# Designing a minibinder for a peptidase C45 hydrolase domain-containing protein

Target: MQLTELSGSRFEIGQGHARQHRQAIIASIDVYDRLFHDMAGLRWHEARRDAEAFLPMIEKRFPEIIEEMSGMAEEIGGDLSDILTLNCRSEISLTRASGGCSALSLLNHGHQWLAQNWDWRADQANHLVALRISAPGVPRLLTIGEAGMVGKIGLNECGIGVALNAIRSATCGEGLPIHVALRRILECRSFEQAEAVAEDGVCAPAHFLIADGEGHAQGYEVHSGTPGRIPPRDDLITHTNHLVSDTATHWVEDFPKPDSWARQARLDSLAERLRDECGEELVAARVFELLGDHTDGEESLCRHYNAQLPADEQMETLFSVVMDLSEKTLWLRHDKPCQMHDSMRLHP

Starting binder: GRRRRRRRRDRRQLRRLARRLRRYYRRFNRDQRRLFEEFFRVVLRGDRRGFQRFFFSLDRRDRRFVYRVYNDLFQFRVLLQRLRRYR

Here is the predicted structure of the unmutated complex.
Amino acid sequence: MQLTELSGSRFEIGQGHARQHRQAIIASIDVYDRLFHDMAGLRWHEARRDAEAFLPMIEKRFPEIIEEMSGMAEEIGGDLSDILTLNCRSEISLTRASGGCSALSLLNHGHQWLAQNWDWRADQANHLVALRISAPGVPRLLTIGEAGMVGKIGLNECGIGVALNAIRSATCGEGLPIHVALRRILECRSFEQAEAVAEDGVCAPAHFLIADGEGHAQGYEVHSGTPGRIPPRDDLITHTNHLVSDTATHWVEDFPKPDSWARQARLDSLAERLRDECGEELVAARVFELLGDHTDGEESLCRHYNAQLPADEQMETLFSVVMDLSEKTLWLRHDKPCQMHDSMRLHP
Amino acid sequence: GRRRRRRRRDRRQLRRLARRLRRYYRRFNRDQRRLFEEFFRVVLRGDRRGFQRFFFSLDRRDRRFVYRVYNDLFQFRVLLQRLRRYR
Repeated sequence: MQLTELSGSRFEIGQGHARQHRQAIIASIDVYDRLFHDMAGLRWHEARRDAEAFLPMIEKRFPEIIEEMSGMAEEIGGDLSDILTLNCRSEISLTRASGGCSALSLLNHGHQWLAQNWDWRADQANHLVALRISAPGVPRLLTIGEAGMVGKIGLNECGIGVALNAIRSATCGEGLPIHVALRRILECRSFEQAEAVAEDGVCAPAHFLIADGEGHAQGYEVHSGTPGRIPPRDDLITHTNHLVSDTATHWVEDFPKPDSWARQARLDSLAERLRDECGEELVAARVFELLGDHTDGEESLCRHYNAQLPADEQMETLFSVVMDLSEKTLWLRHDKPCQMHDSMRLHP
Repeated sequence: GRRRRRRRRDRRQLRRLARRLRRYYRRFNRDQRRLFEEFFRVVLRGDRRGFQRFFFSLDRRDRRFVYRVYNDLFQFRVLLQRLRRYR
């Protein structure tokens, strides 16, 4: 994976994204067409129709991002709704497809760390992108995500960072789609502005772990209503793929895969040990070591191919990111952190 | 309309899952059948804490069995829940 530089108007940013990643976008459309068919019995045109229902809210709250999506669509010779479907694939498939995410934030000797694994279907492994985006009027941002999608995980030049945990639920309401909201957060100039995006809500449940370079961090179990808020406990927040807050669990019924509970317990144990045993300043390699935990199969943080599972249940760690928000630095491992020892060091 | 189309899709998927689950069940040994039946009852109750307690009561061998089948059982419950809401 190489860093892609994008600049210009919102439309030109979209064109540049699609020009540089045309094959990956087309391949990703094929992946999600198969996913929607196999898991939900949806044809692509039906998925597009479902995605179009989100457009009015995007027009209302974040109209600039529609120009970016339009630029992508023009460049691939497709429709806006094709790009919109990719960006809303989580909302369309949430109850059917379930990935994994193990995320943490830790304040250590004045440095705010934010990190996660991202576990997904292996057939998406070659369609991932690292984007540095200079858009008009907002901070330059760095995001690791999927080709054709406008955002996911990353940080910006103001030190605002975000990590994402998928939450499987049948609940859908009003609000921005998850990845559009994540991009909005990455365009914020302050922790307070980023929190306001989470407080406005999203159309489907998720967990956003938001932090800045000044030692602020907050977990947000977001949905269309009042989010659940997870403050640091002794400078640490951890989250996997189920709801834990009283507020969110009051309004939203989640349907986690059981590995989420086991991974949460494992993540807590490892993260608490890292916090308590690291008397010196933390370095990225130590956080990758934690994320590389693979000794416990489906209950480990680093997920590997499992021949005991059906093909449509395979989930593997496709990338791992560690961020020092106080230094505005992101380290990326584009594979399992237990096996990959070289990391790509990036700045917004 | 749109509600009627969603209901038909969900019914087709429920039937597909039921056939797949029956195929698994036929291949299970006696101990696996007992575990599957208990797990099926727990999933259908919809009690989140009860499901969590059940899962953590299992040893690693039994958890591995649960991982093999749980997505189909979860999807089956979700579809049943949605079909009840259409009524």

All structures and binding changes described here are computed predictions, not experimental observations.

## Mutant 1

Q: The starting binder is the reference. Its R20 pairs with target D312, Q52 rests on target W261, and Y67 lies against target P258 and hydrogen-bonds to E299. What follows from R to Q at position 20, Q to N at 52 and Y to F at 67?

A: A large predicted loss. The mutant cannot be placed reliably, so the cause is unclear.

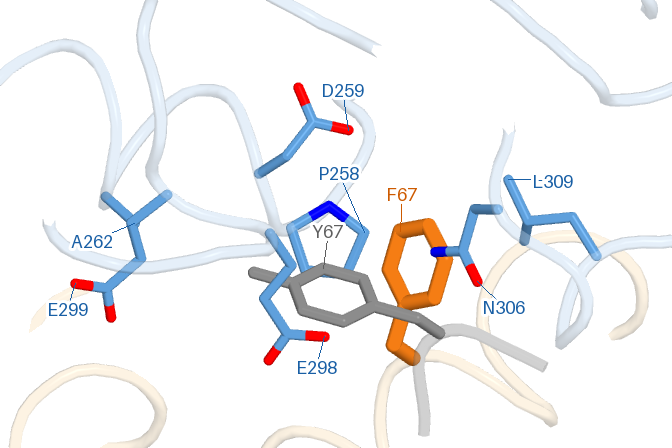
Y to F at position 67 near target P258 and E299, with the old side chain gray, the new orange and target residues blue. Only one of the repeated predictions is pictured each time, with dashes for its possible hydrogen bonds; only those that persist from model to model count as bonds in the text.

## Mutant 2

Q: Binder R9 touches target L42 and E46, R20 pairs with target D312, and R82 faces the like-charged target R96. How do R to L at position 9, R to N at 20 and R to E at 82 fare?

A: They are predicted to impair binding. The pose is uncertain, but losing salt bridges may outweigh any relief of repulsion.

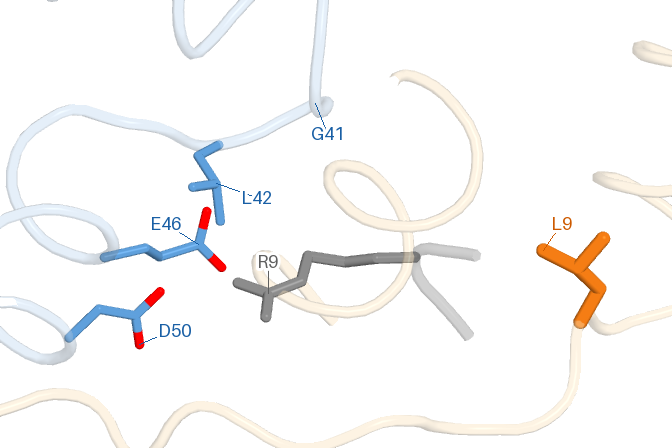
R to L at position 9 near target L42 and E46, with the mutant overlaid on the reference pose.

## Mutant 3

Q: Binder R48 engages target D254 and the L243 backbone, while F55 lies on target P258 and W261. What about R to F at position 48 and F to H at 55?

A: The calculation strongly disfavors them and finds no dependable pose. Phenylalanine cannot form a salt bridge, and histidine may be too polar for those rings.

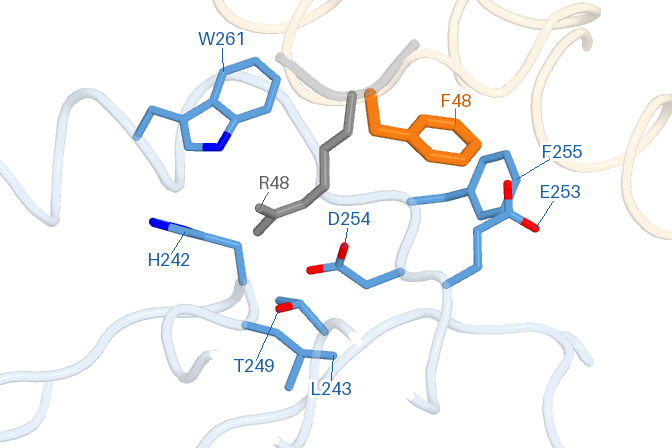
R to F at position 48 near target L243 and D254.

## Mutant 4

Q: Binder F55 covers target P258 and W261, and V78 touches target T95 and F255. What comes of F to Y at position 55 and V to I at 78?

A: A large predicted gain makes this the reference. Y55 keeps P258 and hydrogen-bonds to target E299, while I78 meets target A170 and F255. The added hydroxyl and fuller hydrophobic packing may both help.

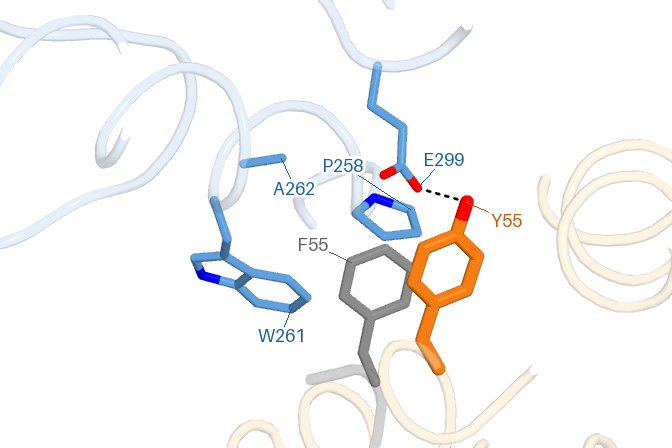
F to Y at position 55 near target P258, W261 and E299.

## Mutant 5

Q: Binder Q52 rests on target W261, and Y70 contacts target R168 and the F255–P258 loop. How do Q to P at position 52 and Y to N at 70 compare?

A: The mutant is predicted to bind worse. P52 still touches W261 but may distort its helix. N70 bonds to R168 yet gives up the loop, with nothing in exchange.

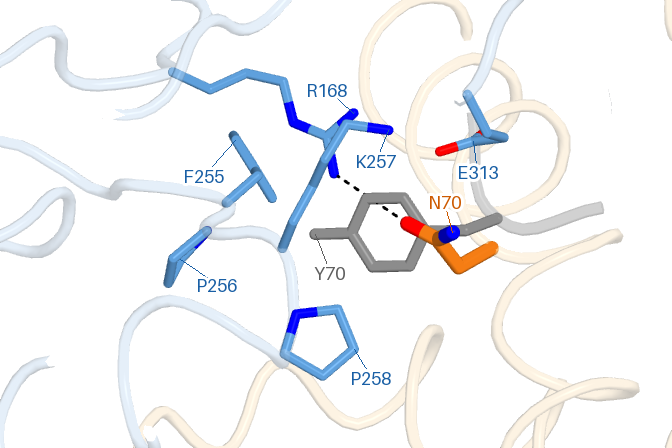
Y to N at position 70 near target R168, K257 and P258.

## Mutant 6

Q: Binder R48 touches target L243, D254 and W261, and Q75 lies against target R96. What do R to K at position 48 and Q to F at 75 do?

A: Predicted binding is essentially unchanged, and the reference stays. K48 preserves the D254 salt bridge, and F75 adds target T95. Binder Y70 loses some loop contacts, possibly offsetting that.

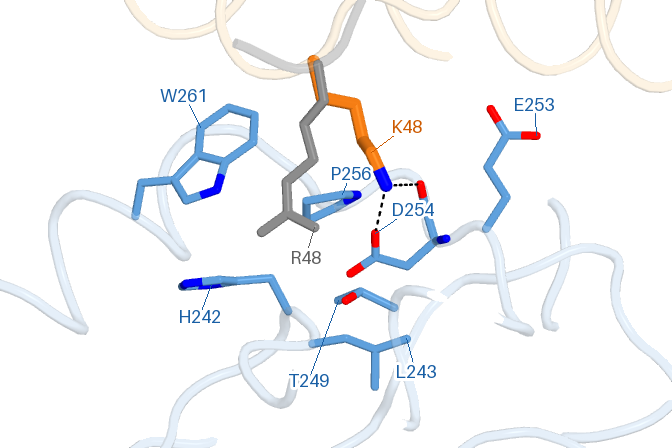
R to K at position 48 near target L243, D254 and W261.

## Mutant 7

Q: Binder R9 touches target L42 and pairs with D50, while I78 meets target A170 and F255. What about R to Y at position 9 and I to L at 78?

A: The predicted effect is strongly negative. Y9 lies against target G41 and E46 without a salt bridge. L78 trades F255 for target T95, suggesting that the branching of this side chain matters.

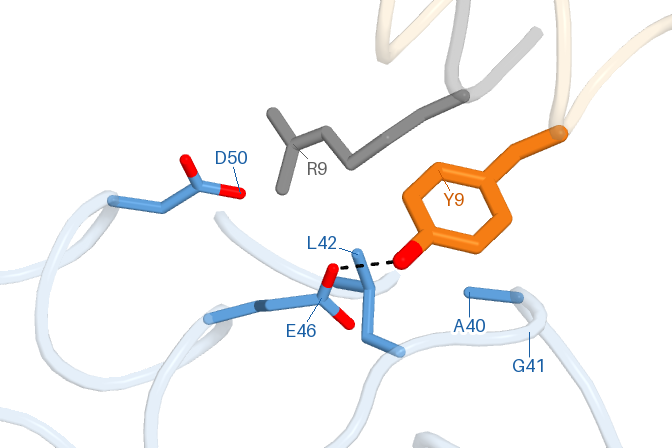
R to Y at position 9 near target L42, E46 and D50.

## Mutant 8

Q: Binder D10 grazes target R96, and N71 hydrogen-bonds to target E313. What follows from D to N at position 10 and N to D at 71?

A: A predicted loss. N10 makes no lasting contact. D71 pairs with target R168 and K257 but sits beside the acidic E313, where a neutral amide probably fits better.

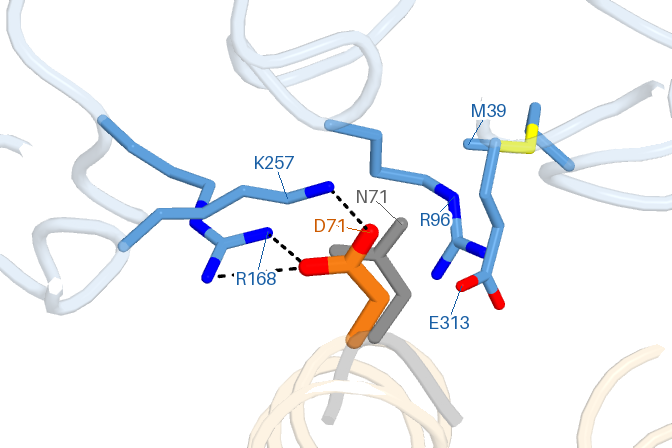
N to D at position 71 near target R168, K257 and E313.

## Mutant 9

Q: Binder R6 has no regular partner, R12 pairs with target E46, and R77 engages target E253 and F255. How do R to K at position 6, R to A at 12 and R to S at 77 fare?

A: They are predicted to impair binding greatly. None of the new residues holds a contact, and the vanished salt bridges are the likely cost.

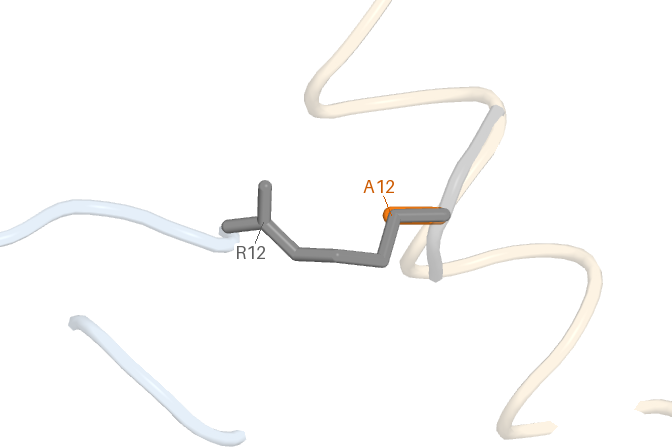
R to A at position 12, with the old binder overlaid on the new pose and no target residue near enough to draw.

## Mutant 10

Q: Binder R20 now only brushes target D38, and Q52 rests on target W261. What comes of R to K at position 20 and Q to M at 52?

A: The mutant is predicted to bind much worse. K20 pairs with target D312 and M52 keeps W261, so their contacts do not explain the drop.

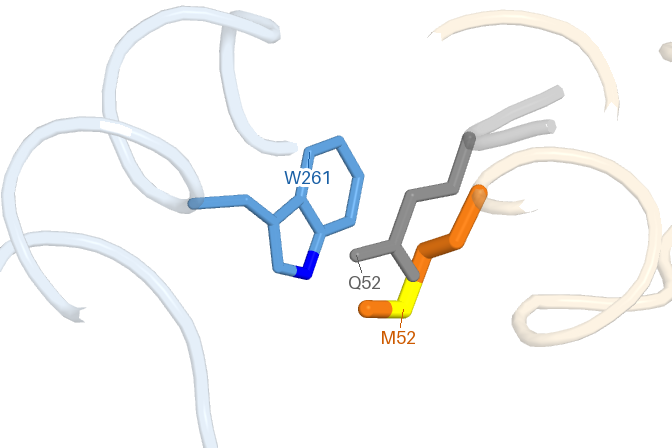
Q to M at position 52 beside target W261.

## Mutant 11

Q: Binder R48 touches target L243, D254 and W261, F56 covers target W261 and A262, and R64 engages target E298 and Q308. What about R to K at position 48, F to N at 56 and R to Q at 64?

A: The calculation favors this mutant, which becomes the reference. K48 keeps the D254 salt bridge and touches target P256, while N56 leaves the interface. Q64 hydrogen-bonds to E298, which now also pairs with binder R60. That rearrangement may help, but no replacement can be credited alone.

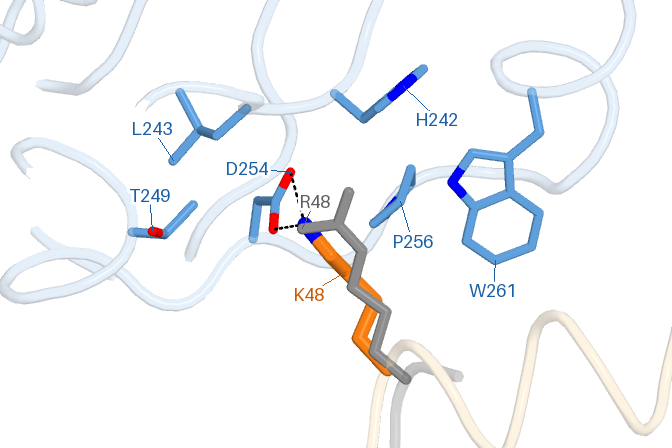
R to K at position 48 near target D254, P256 and W261.

## Mutant 12

Q: Binder F51 lies on target P258 and W261, and Y70 contacts target R168 and the F255–P258 loop. What do F to Q at position 51 and Y to N at 70 do?

A: The predicted effect is negative. Q51 hardly reaches W261, and N70 keeps only R168 and P258. Amides seem poor substitutes for these rings.

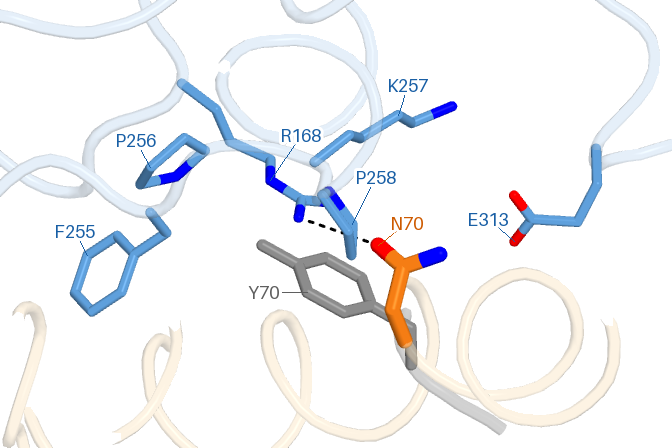
Y to N at position 70 near target R168 and P258.

## Mutant 13

Q: Binder F51 covers target P258 and W261, while Q75 hydrogen-bonds to target T95 and touches R96. What follows from F to Q at position 51 and Q to F at 75?

A: A large predicted loss. Q51 again only skims W261, and F75 lies against target R96 and R168. Since F75 was tolerated in mutant 6, suspicion falls mainly on position 51.

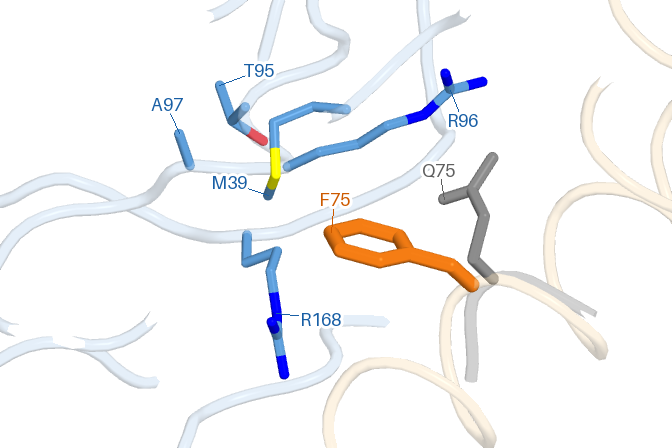
Q to F at position 75 near target T95, R96 and R168.

## Mutant 14

Q: Binder Q52 rests on target W261, and I78 fits against target T95, A170 and F255. How do Q to E at position 52 and I to F at 78 compare?

A: They are disfavored by the calculation. E52 retains W261, but F78 touches only A170. Like leucine, it loses F255, perhaps because its shape does not fit.

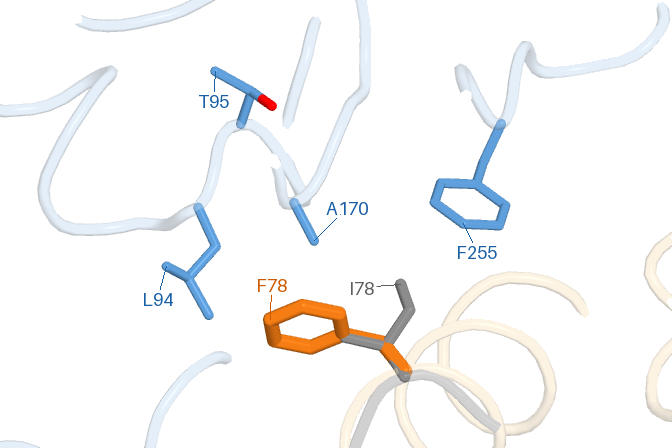
I to F at position 78 near target T95, A170 and F255.

## Mutant 15

Q: Binder K48 engages target D254 and P256, while Y67 touches target K257, P258, D259 and L309. What about K to R at position 48 and Y to K at 67?

A: The mutant is predicted to bind far worse. R48 keeps D254 and regains the target's L243 backbone, and K67 pairs with target E298 and E299. Binder Y70, however, loses target R168. A positive charge at 67 may unsettle its neighbors.

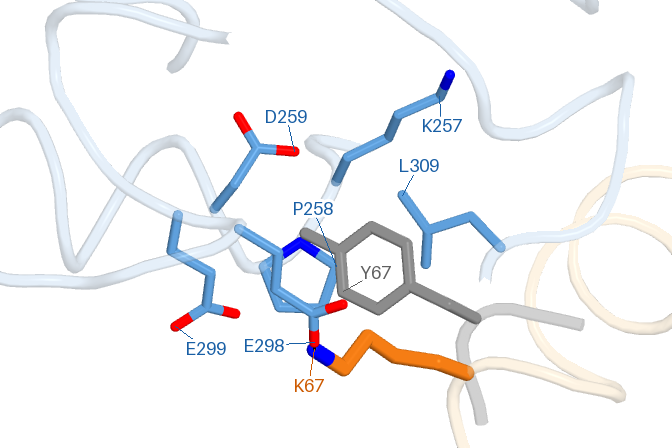
Y to K at position 67 near target P258, E298 and E299.

## Mutant 16

Q: Binder R2 grazes target A53, and Q52 rests on target W261. What comes of R to Y at position 2 and Q to L at 52?

A: The predicted effect is strongly negative. Y2 brushes target D50 and L52 keeps W261. Binder K48 loses its packing against target D254 and P256, but the contacts offer no clear explanation.

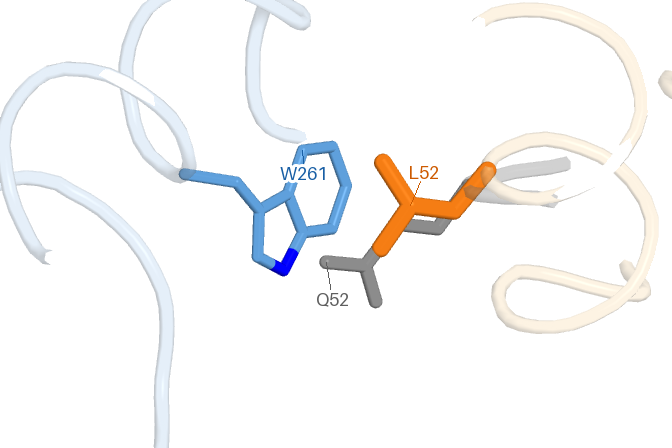
Q to L at position 52 beside target W261.

## Mutant 17

Q: Binder Y67 touches target K257, P258, D259 and L309, and Y70 contacts target R168 and the F255–P258 loop. How do Y to M at position 67 and Y to E at 70 fare?

A: They are predicted to improve binding, giving a new reference. M67 makes only glancing contacts. E70 stays on P258 and forms salt bridges with R168 and K257. This charge match, which asparagine cannot offer, plausibly helps, though neither replacement is tested alone.

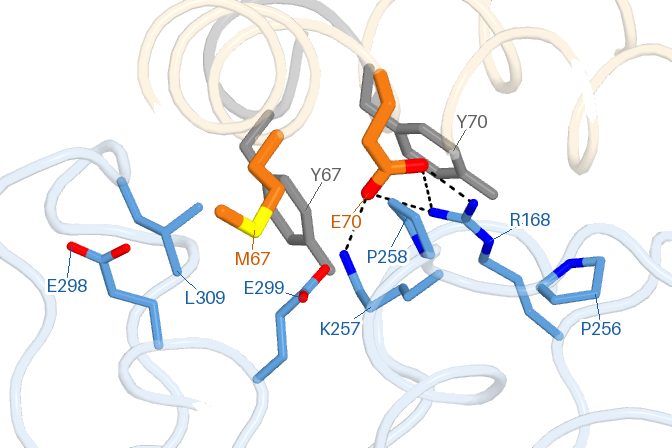
Y to E at position 70 and Y to M at 67, near target R168, K257, P258 and L309.

## What the predictions favor

The best design combines the replacements of mutants 4, 11 and 17, and is predicted to bind far better than the start, with a confidently modelled interface.

Final binder: GRRRRRRRRDRRQLRRLARRLRRYYRRFNRDQRRLFEEFFRVVLRGDKRGFQRFYNSLDRRDRQFVMRVENDLFQFRILLQRLRRYR

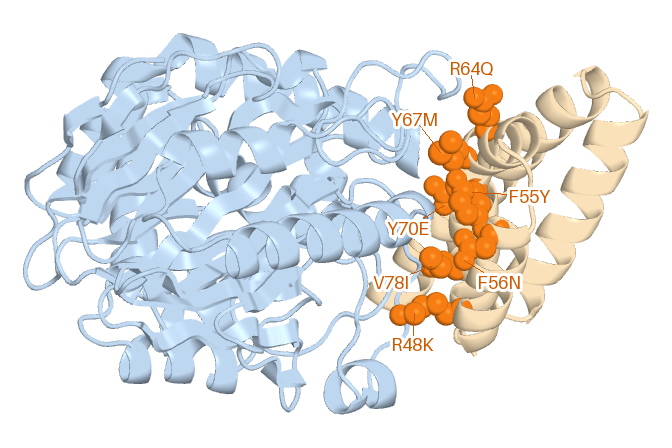
The final complex, with the target pale blue, the binder pale orange and the changed side chains as orange spheres.

The predictions favor aromatic binder residues on the target's P258 patch: F51, which also covers W261, and Y55, whose hydroxyl can reach E299. Isoleucine at 78 suits target T95, A170 and F255, while leucine and phenylalanine lose F255.

Around these, the calculation favors matched charges. Binder R9, R12, K48, R63 and R77 pair with target D50, E46, D254, E299 and E253, respectively, and binder E70 meets target R168 and K257. Neutral amides suit binder positions 64 and 71, beside target E298 and E313.

Because replacements come in groups, the cautions are tentative. The predictions argue against glutamine at binder position 51, lysine at 67, asparagine at 70, aspartate at 71 and removing the positive charges at 9, 12, 48 or 77. Every mutant that replaces binder Q52 is also disfavored, even when it keeps contact with target W261.